User: The target is the bacterial phosphocarrier protein HPr: MKSFDYVMTAPEGIHSRPAGALVKKAQEFESEILVSFGGKSANARKLFALMKLGVKRGDTVSVTAEGADEELASSAMADFLASHF

The starting nanobody, numbered sequentially along its chain, is: QVQLQESGGGLVQAGGSLRLSCAASERTIGLYDVGWFRQAPGREREFLAQIRKDGLVKYYAESVKDRTTISRDNAKNTVYLEMNNLNADDTGIYFCAAQSRRSGLRPEDFDYWGQGTQVTVSS

All structures and effects on binding here come from computation, with nothing measured experimentally.

What do Gly55→Pro in the binder's CDR2 and Ser100→Val in CDR3 do?

Advisor: This mutant is inferior by the score, so the starting design remains the running best. Neither original residue holds a steady target contact, and the mutant has no reliable pose. Proline may restrict a backbone that needs glycine's flexibility.

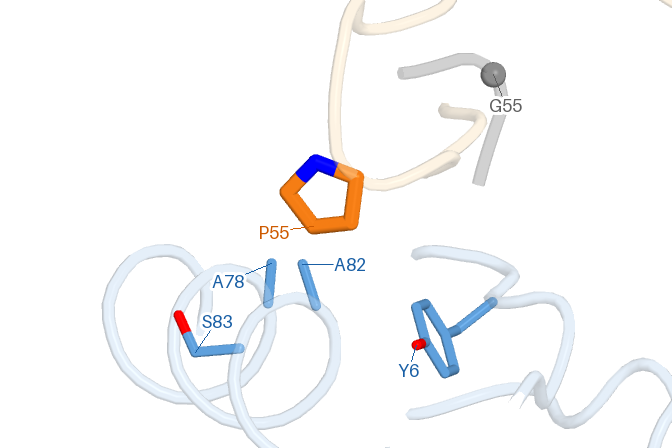
Gly55→Pro overlaid on the earlier pose near Tyr6, Ala78, Ala82 and Ser83, with the old side chain gray, the new orange and target residues blue. These views use one predicted model apiece and draw its polar contacts as dashes; the text counts only contacts that most of the models share.

User: What about Arg52→Trp and Lys58→Leu, both in CDR2?

Advisor: The pair is computed to be highly favorable and becomes the running best. Trp52 trades a salt bridge with the target's Asp79 for packing against its helical Ala78, Asp79 and Ala82. Small alanines plausibly leave room for a broad ring. Leu58 keeps the backbone hydrogen bond to the target's strand at Asp5 and adds packing there.

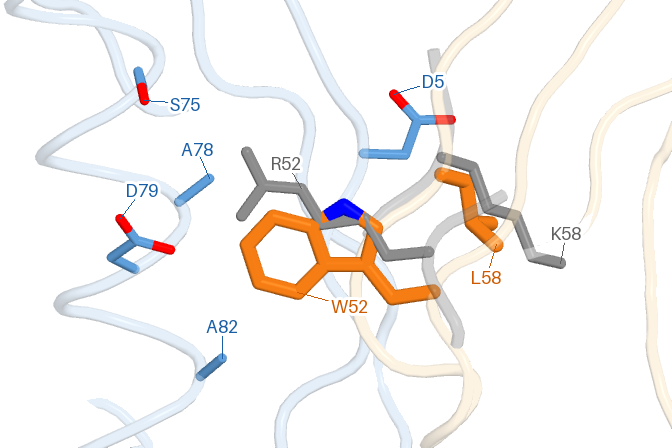
Arg52→Trp and Lys58→Leu beside target Asp5, Ala78, Asp79 and Ala82.

User: And Tyr59→Phe, further along CDR2?

Advisor: It outperforms the running best in silico and is carried forward. Tyr59 lies against the target's Phe4, while Phe59 contacts both Phe4 and Ala78. Losing the hydroxyl may let the ring settle into this nonpolar patch.

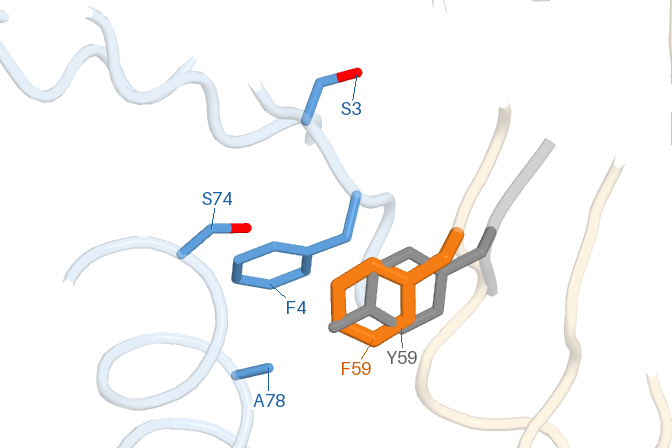
Tyr59→Phe near target Phe4, Ser74 and Ala78.

User: How does Trp52→Arg fare with Asp54→Ser in CDR2?

Advisor: The mutant is far less likely to bind, by the model, and cannot be placed with confidence. Asp54 has no stable target contact to lose, so suspicion falls on removing tryptophan from the helix, though this pair cannot establish that.

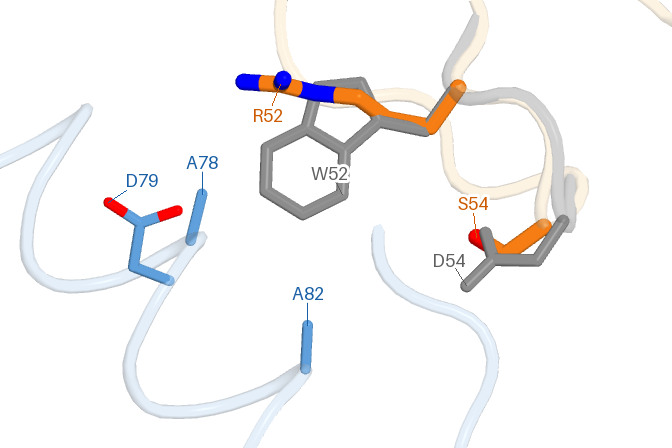
Trp52→Arg and Asp54→Ser overlaid on the earlier pose, near target Ala78, Asp79 and Ala82.

User: Suppose Leu58→Phe comes with Phe59→His.

Advisor: That is expected to hurt. Phe58 retains the contacts with the target's Asp5 and also reaches Val7, but His59 keeps only Phe4, losing Ala78. The more polar ring may suit that patch less well, although either mutation could be responsible.

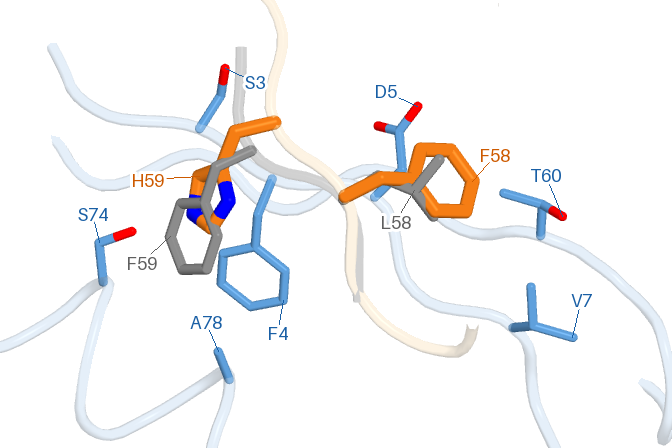
Leu58→Phe and Phe59→His near target Phe4, Asp5, Val7 and Ala78.

User: What does Trp52→Arg do alone?

Advisor: It underperforms badly in silico. The salt bridge to the target's Asp79 returns, but tryptophan's packing on the helix disappears, and the binder's Val57 loses contact with the target's Phe4. This isolates position 52 and suggests that covering the helix is worth more than pairing charges.

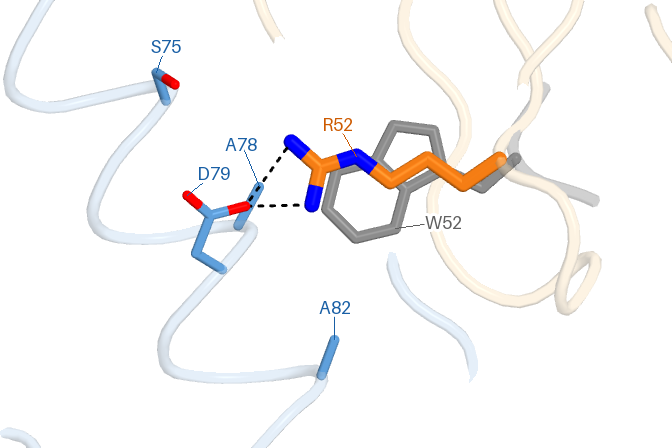
Trp52→Arg beside target Ser75, Ala78, Asp79 and Ala82.

User: Next, Val57→Tyr and Leu58→Asn in CDR2?

Advisor: Together they are computed to be very unfavorable, with no dependable pose. Val57 normally nestles against the target's Phe4 and Tyr6, where tyrosine may be too bulky. Asparagine also removes the nonpolar side chain that rests on the target's Asp5.

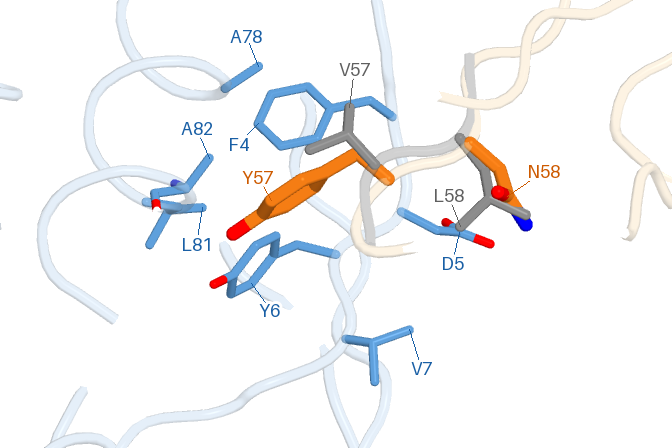
Val57→Tyr and Leu58→Asn overlaid on the earlier pose, near target Phe4, Asp5, Tyr6 and Ala78.

User: How about Trp52→Phe with Gly55→Phe?

Advisor: By the score, this mutant is far inferior, and its placement is uncertain. Phenylalanine offers the target's helix a smaller ring, while Gly55, which only grazes the target's Val7, gains considerable bulk. The pair cannot show whether Phe52 alone would be tolerated.

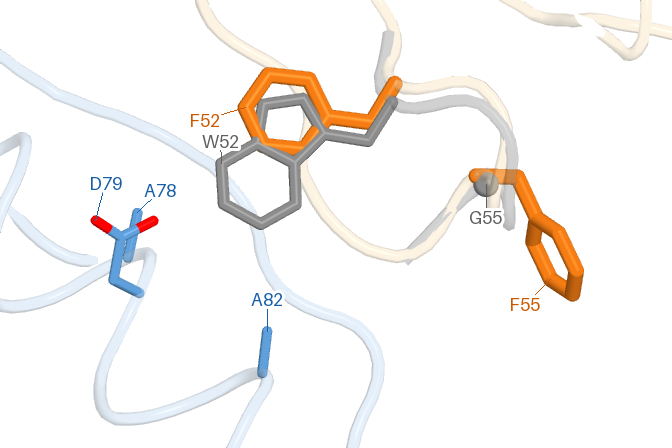
Trp52→Phe and Gly55→Phe with target Ala78, Asp79 and Ala82.

User: And Phe59→Leu?

Advisor: The score is essentially unchanged, and Phe59 stays. Leucine still contacts the target's Phe4 but no longer Ala78. Apparently neither an aromatic ring nor that Ala78 contact is essential at this position.

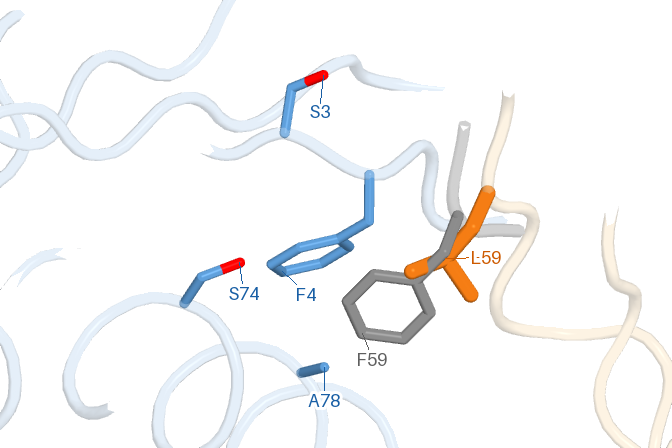
Phe59→Leu near target Phe4, Ser74 and Ala78.

User: What happens with Ser100→Ala in CDR3?

Advisor: It is computed to be about neutral and is not kept. Neither side chain makes a lasting target contact, which fits the hydroxyl mattering little.

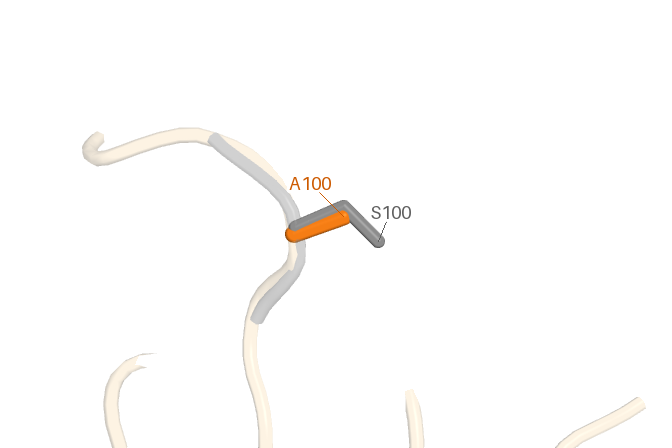
Ser100→Ala, with no target residue close enough to draw.

User: What about Phe59→Arg together with Arg101→Lys in CDR3?

Advisor: This mutant is superior by the score, and both mutations enter the running best. Arg59 gives up the target's Ala78 but still lies against Phe4, and adds hydrogen bonds to the backbone of Ser3 and Ser74 and to the Ser74 side chain. Its long stem can pack while its tip donates several bonds. Position 101 has no steady contact either way, so Arg59 is the likelier cause, though it is not isolated.

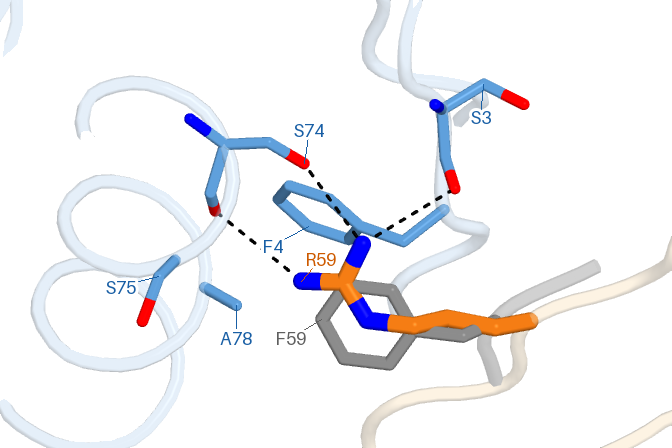
Phe59→Arg among target Ser3, Phe4, Ser74, Ser75 and Ala78.

User: Then Leu58→Tyr with Arg59→Lys?

Advisor: They are expected to hurt greatly, and no trustworthy pose emerges. Lysine keeps the charge but lacks arginine's branched tip for bridging the target's Ser3 and Ser74. Tyrosine's larger ring could also sit poorly over the target's Asp5.

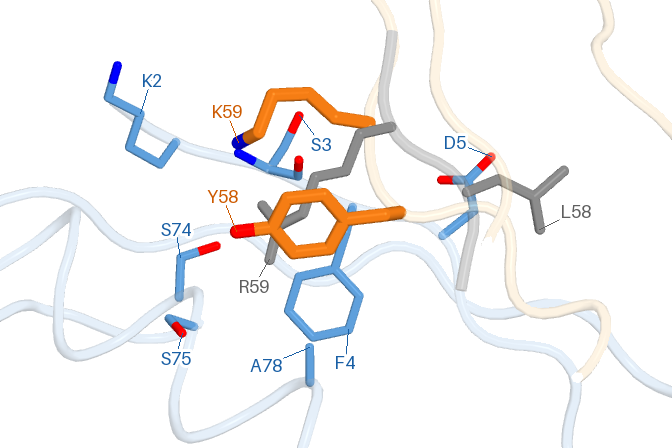
Leu58→Tyr and Arg59→Lys overlaid on the earlier pose, near target Ser3, Phe4, Asp5 and Ser74.

User: How do Gly55→Tyr and Arg59→Gln compare?

Advisor: The model makes this mutant much less likely to bind and gives it no clear position. Glutamine may be too short to reproduce arginine's hydrogen bonds, but putting a ring at Gly55, beside the target's Val7, could equally be the problem.

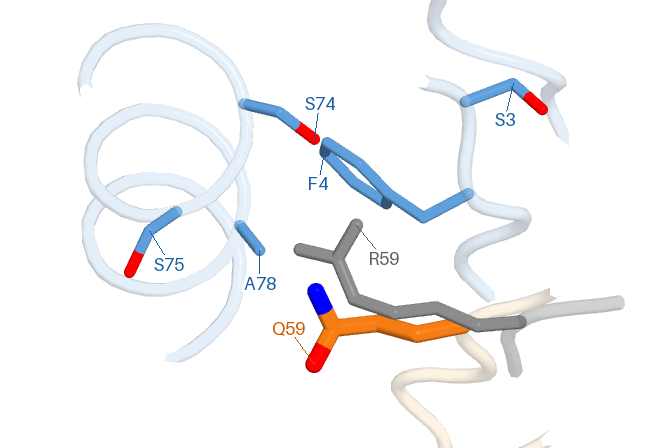
Arg59→Gln near target Ser3, Phe4, Ser74 and Ala78.

User: And Arg59→Asn with Arg102→Tyr in CDR3?

Advisor: In silico, the pair underperforms by a wide margin, without a convincing pose. Asparagine probably cannot both cover the target's Phe4 and reach its serines. Arg102 only brushes the target's Asp79, but losing a positive charge near that acid may contribute.

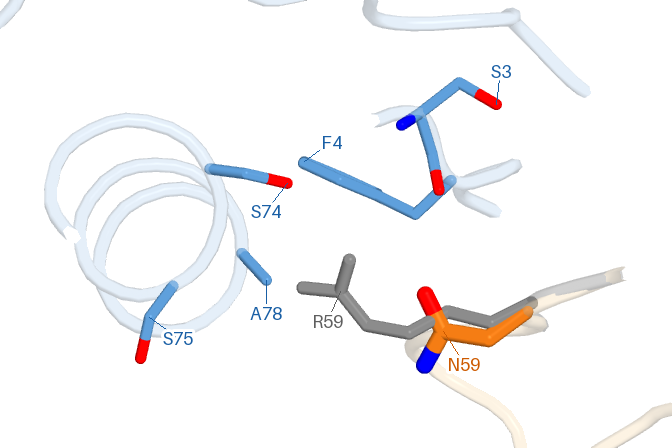
Arg59→Asn overlaid on the earlier pose, near target Ser3, Phe4, Ser74 and Ala78.

User: What do Leu56→Ile and Leu58→Ile do in CDR2?

Advisor: They are computed to be strongly unfavorable. The backbone hydrogen bonds to the target's Val7 and Asp5 survive, but the packing thins. Position 56 goes from covering the target's Tyr6, Val7 and Thr9 to Tyr6 alone, Ile58 no longer rests on Asp5, and the binder's Trp52 loses Asp79. Isoleucine branches closer to the backbone than leucine, so shape seems to matter beyond hydrophobicity.

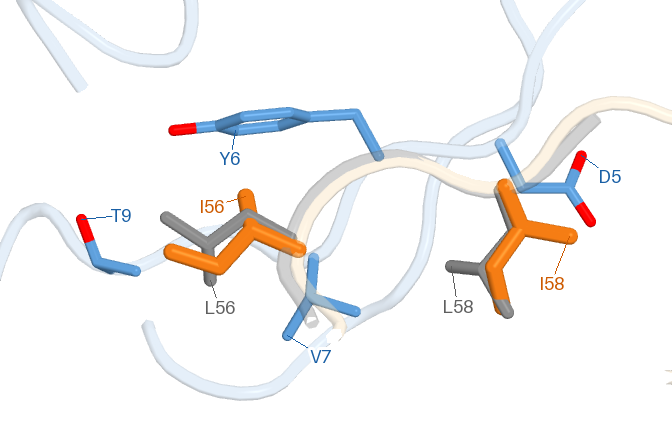
Leu56→Ile and Leu58→Ile along target Asp5, Tyr6, Val7 and Thr9.

User: What about Val57→Thr with Leu58→Ala?

Advisor: The result is much inferior by the score, and its binding mode is unresolved. Threonine brings a hydroxyl to where Val57 meets the target's Phe4, Tyr6 and Ala78, and alanine removes most of the side chain covering Asp5. Either could weaken the predicted packing.

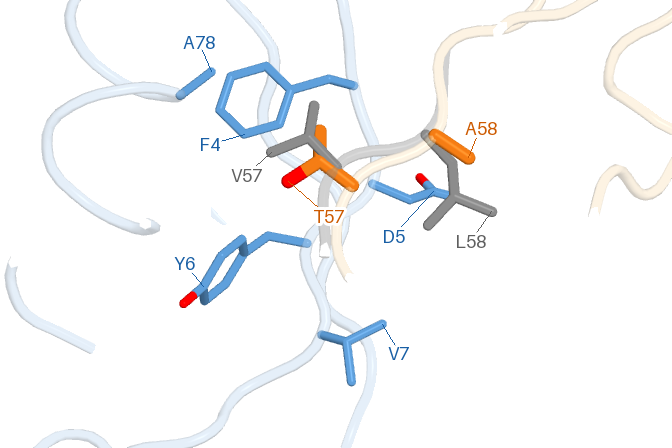
Val57→Thr and Leu58→Ala overlaid on the earlier pose, near target Phe4, Asp5, Tyr6 and Ala78.

User: And Leu56→Phe with Arg59→Ala?

Advisor: This combination is expected to hurt severely, and the model finds no secure pose. Alanine cannot make arginine's side-chain hydrogen bonds, and a rigid ring may not match leucine's fit along the target's Tyr6, Val7 and Thr9. Their separate effects are unknown.

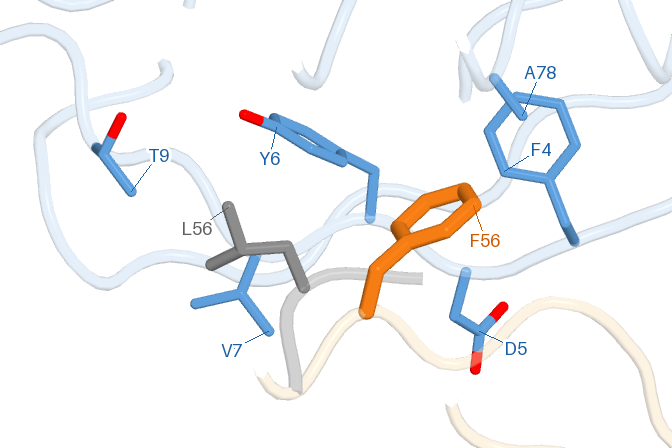
Leu56→Phe overlaid on the earlier pose, near target Tyr6, Val7 and Thr9.

User: What does Gly55→Tyr do by itself?

Advisor: It is far less likely to bind, by the model. Both residues merely skim the target's Val7, so contacts do not explain the drop. The loop may need a backbone shape that favors glycine, consistent with every mutant that replaces Gly55 faring worse.

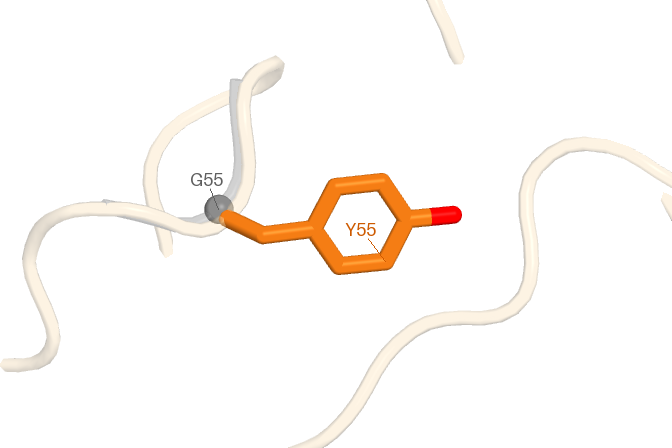
Gly55→Tyr, with no target residue near enough to show.

User: Which design is best overall?

Advisor: The one carrying Arg52→Trp, Lys58→Leu, Tyr59→Arg and Arg101→Lys. It is far superior to the start by the score, with a confidently predicted interface. Its sequence is: QVQLQESGGGLVQAGGSLRLSCAASERTIGLYDVGWFRQAPGREREFLAQIWKDGLVLRYAESVKDRTTISRDNAKNTVYLEMNNLNADDTGIYFCAAQSKRSGLRPEDFDYWGQGTQVTVSS

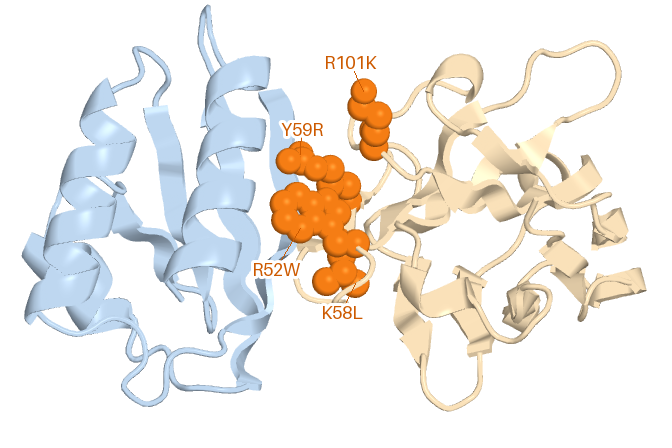
The final complex, with the target pale blue, the binder pale orange and side chains that differ from the start as orange spheres.

User: What does this target want from a binder?

Advisor: The predictions favor a CDR2 that pairs with the target's strand and covers the neighboring helix. The binder's Leu56 and Leu58 make backbone hydrogen bonds to the target's Val7 and Asp5 while packing along that strand. Between them, a compact nonpolar Val57 fits against the target's Phe4, Tyr6 and Ala78. Position 52 favors tryptophan's broad ring over the target's Ala78, Asp79 and Ala82. Position 59 accepts phenylalanine or leucine against the target's Phe4, but the best design has arginine, which also bonds to Ser3 and Ser74.

The predictions argue against trading Trp52 for a salt bridge or adding bulk at Gly55. With less certainty, because those mutations come in pairs, they also disfavor isoleucine at both 56 and 58, bulky or polar residues at 57, and lysine, shorter polar residues or alanine in place of Arg59.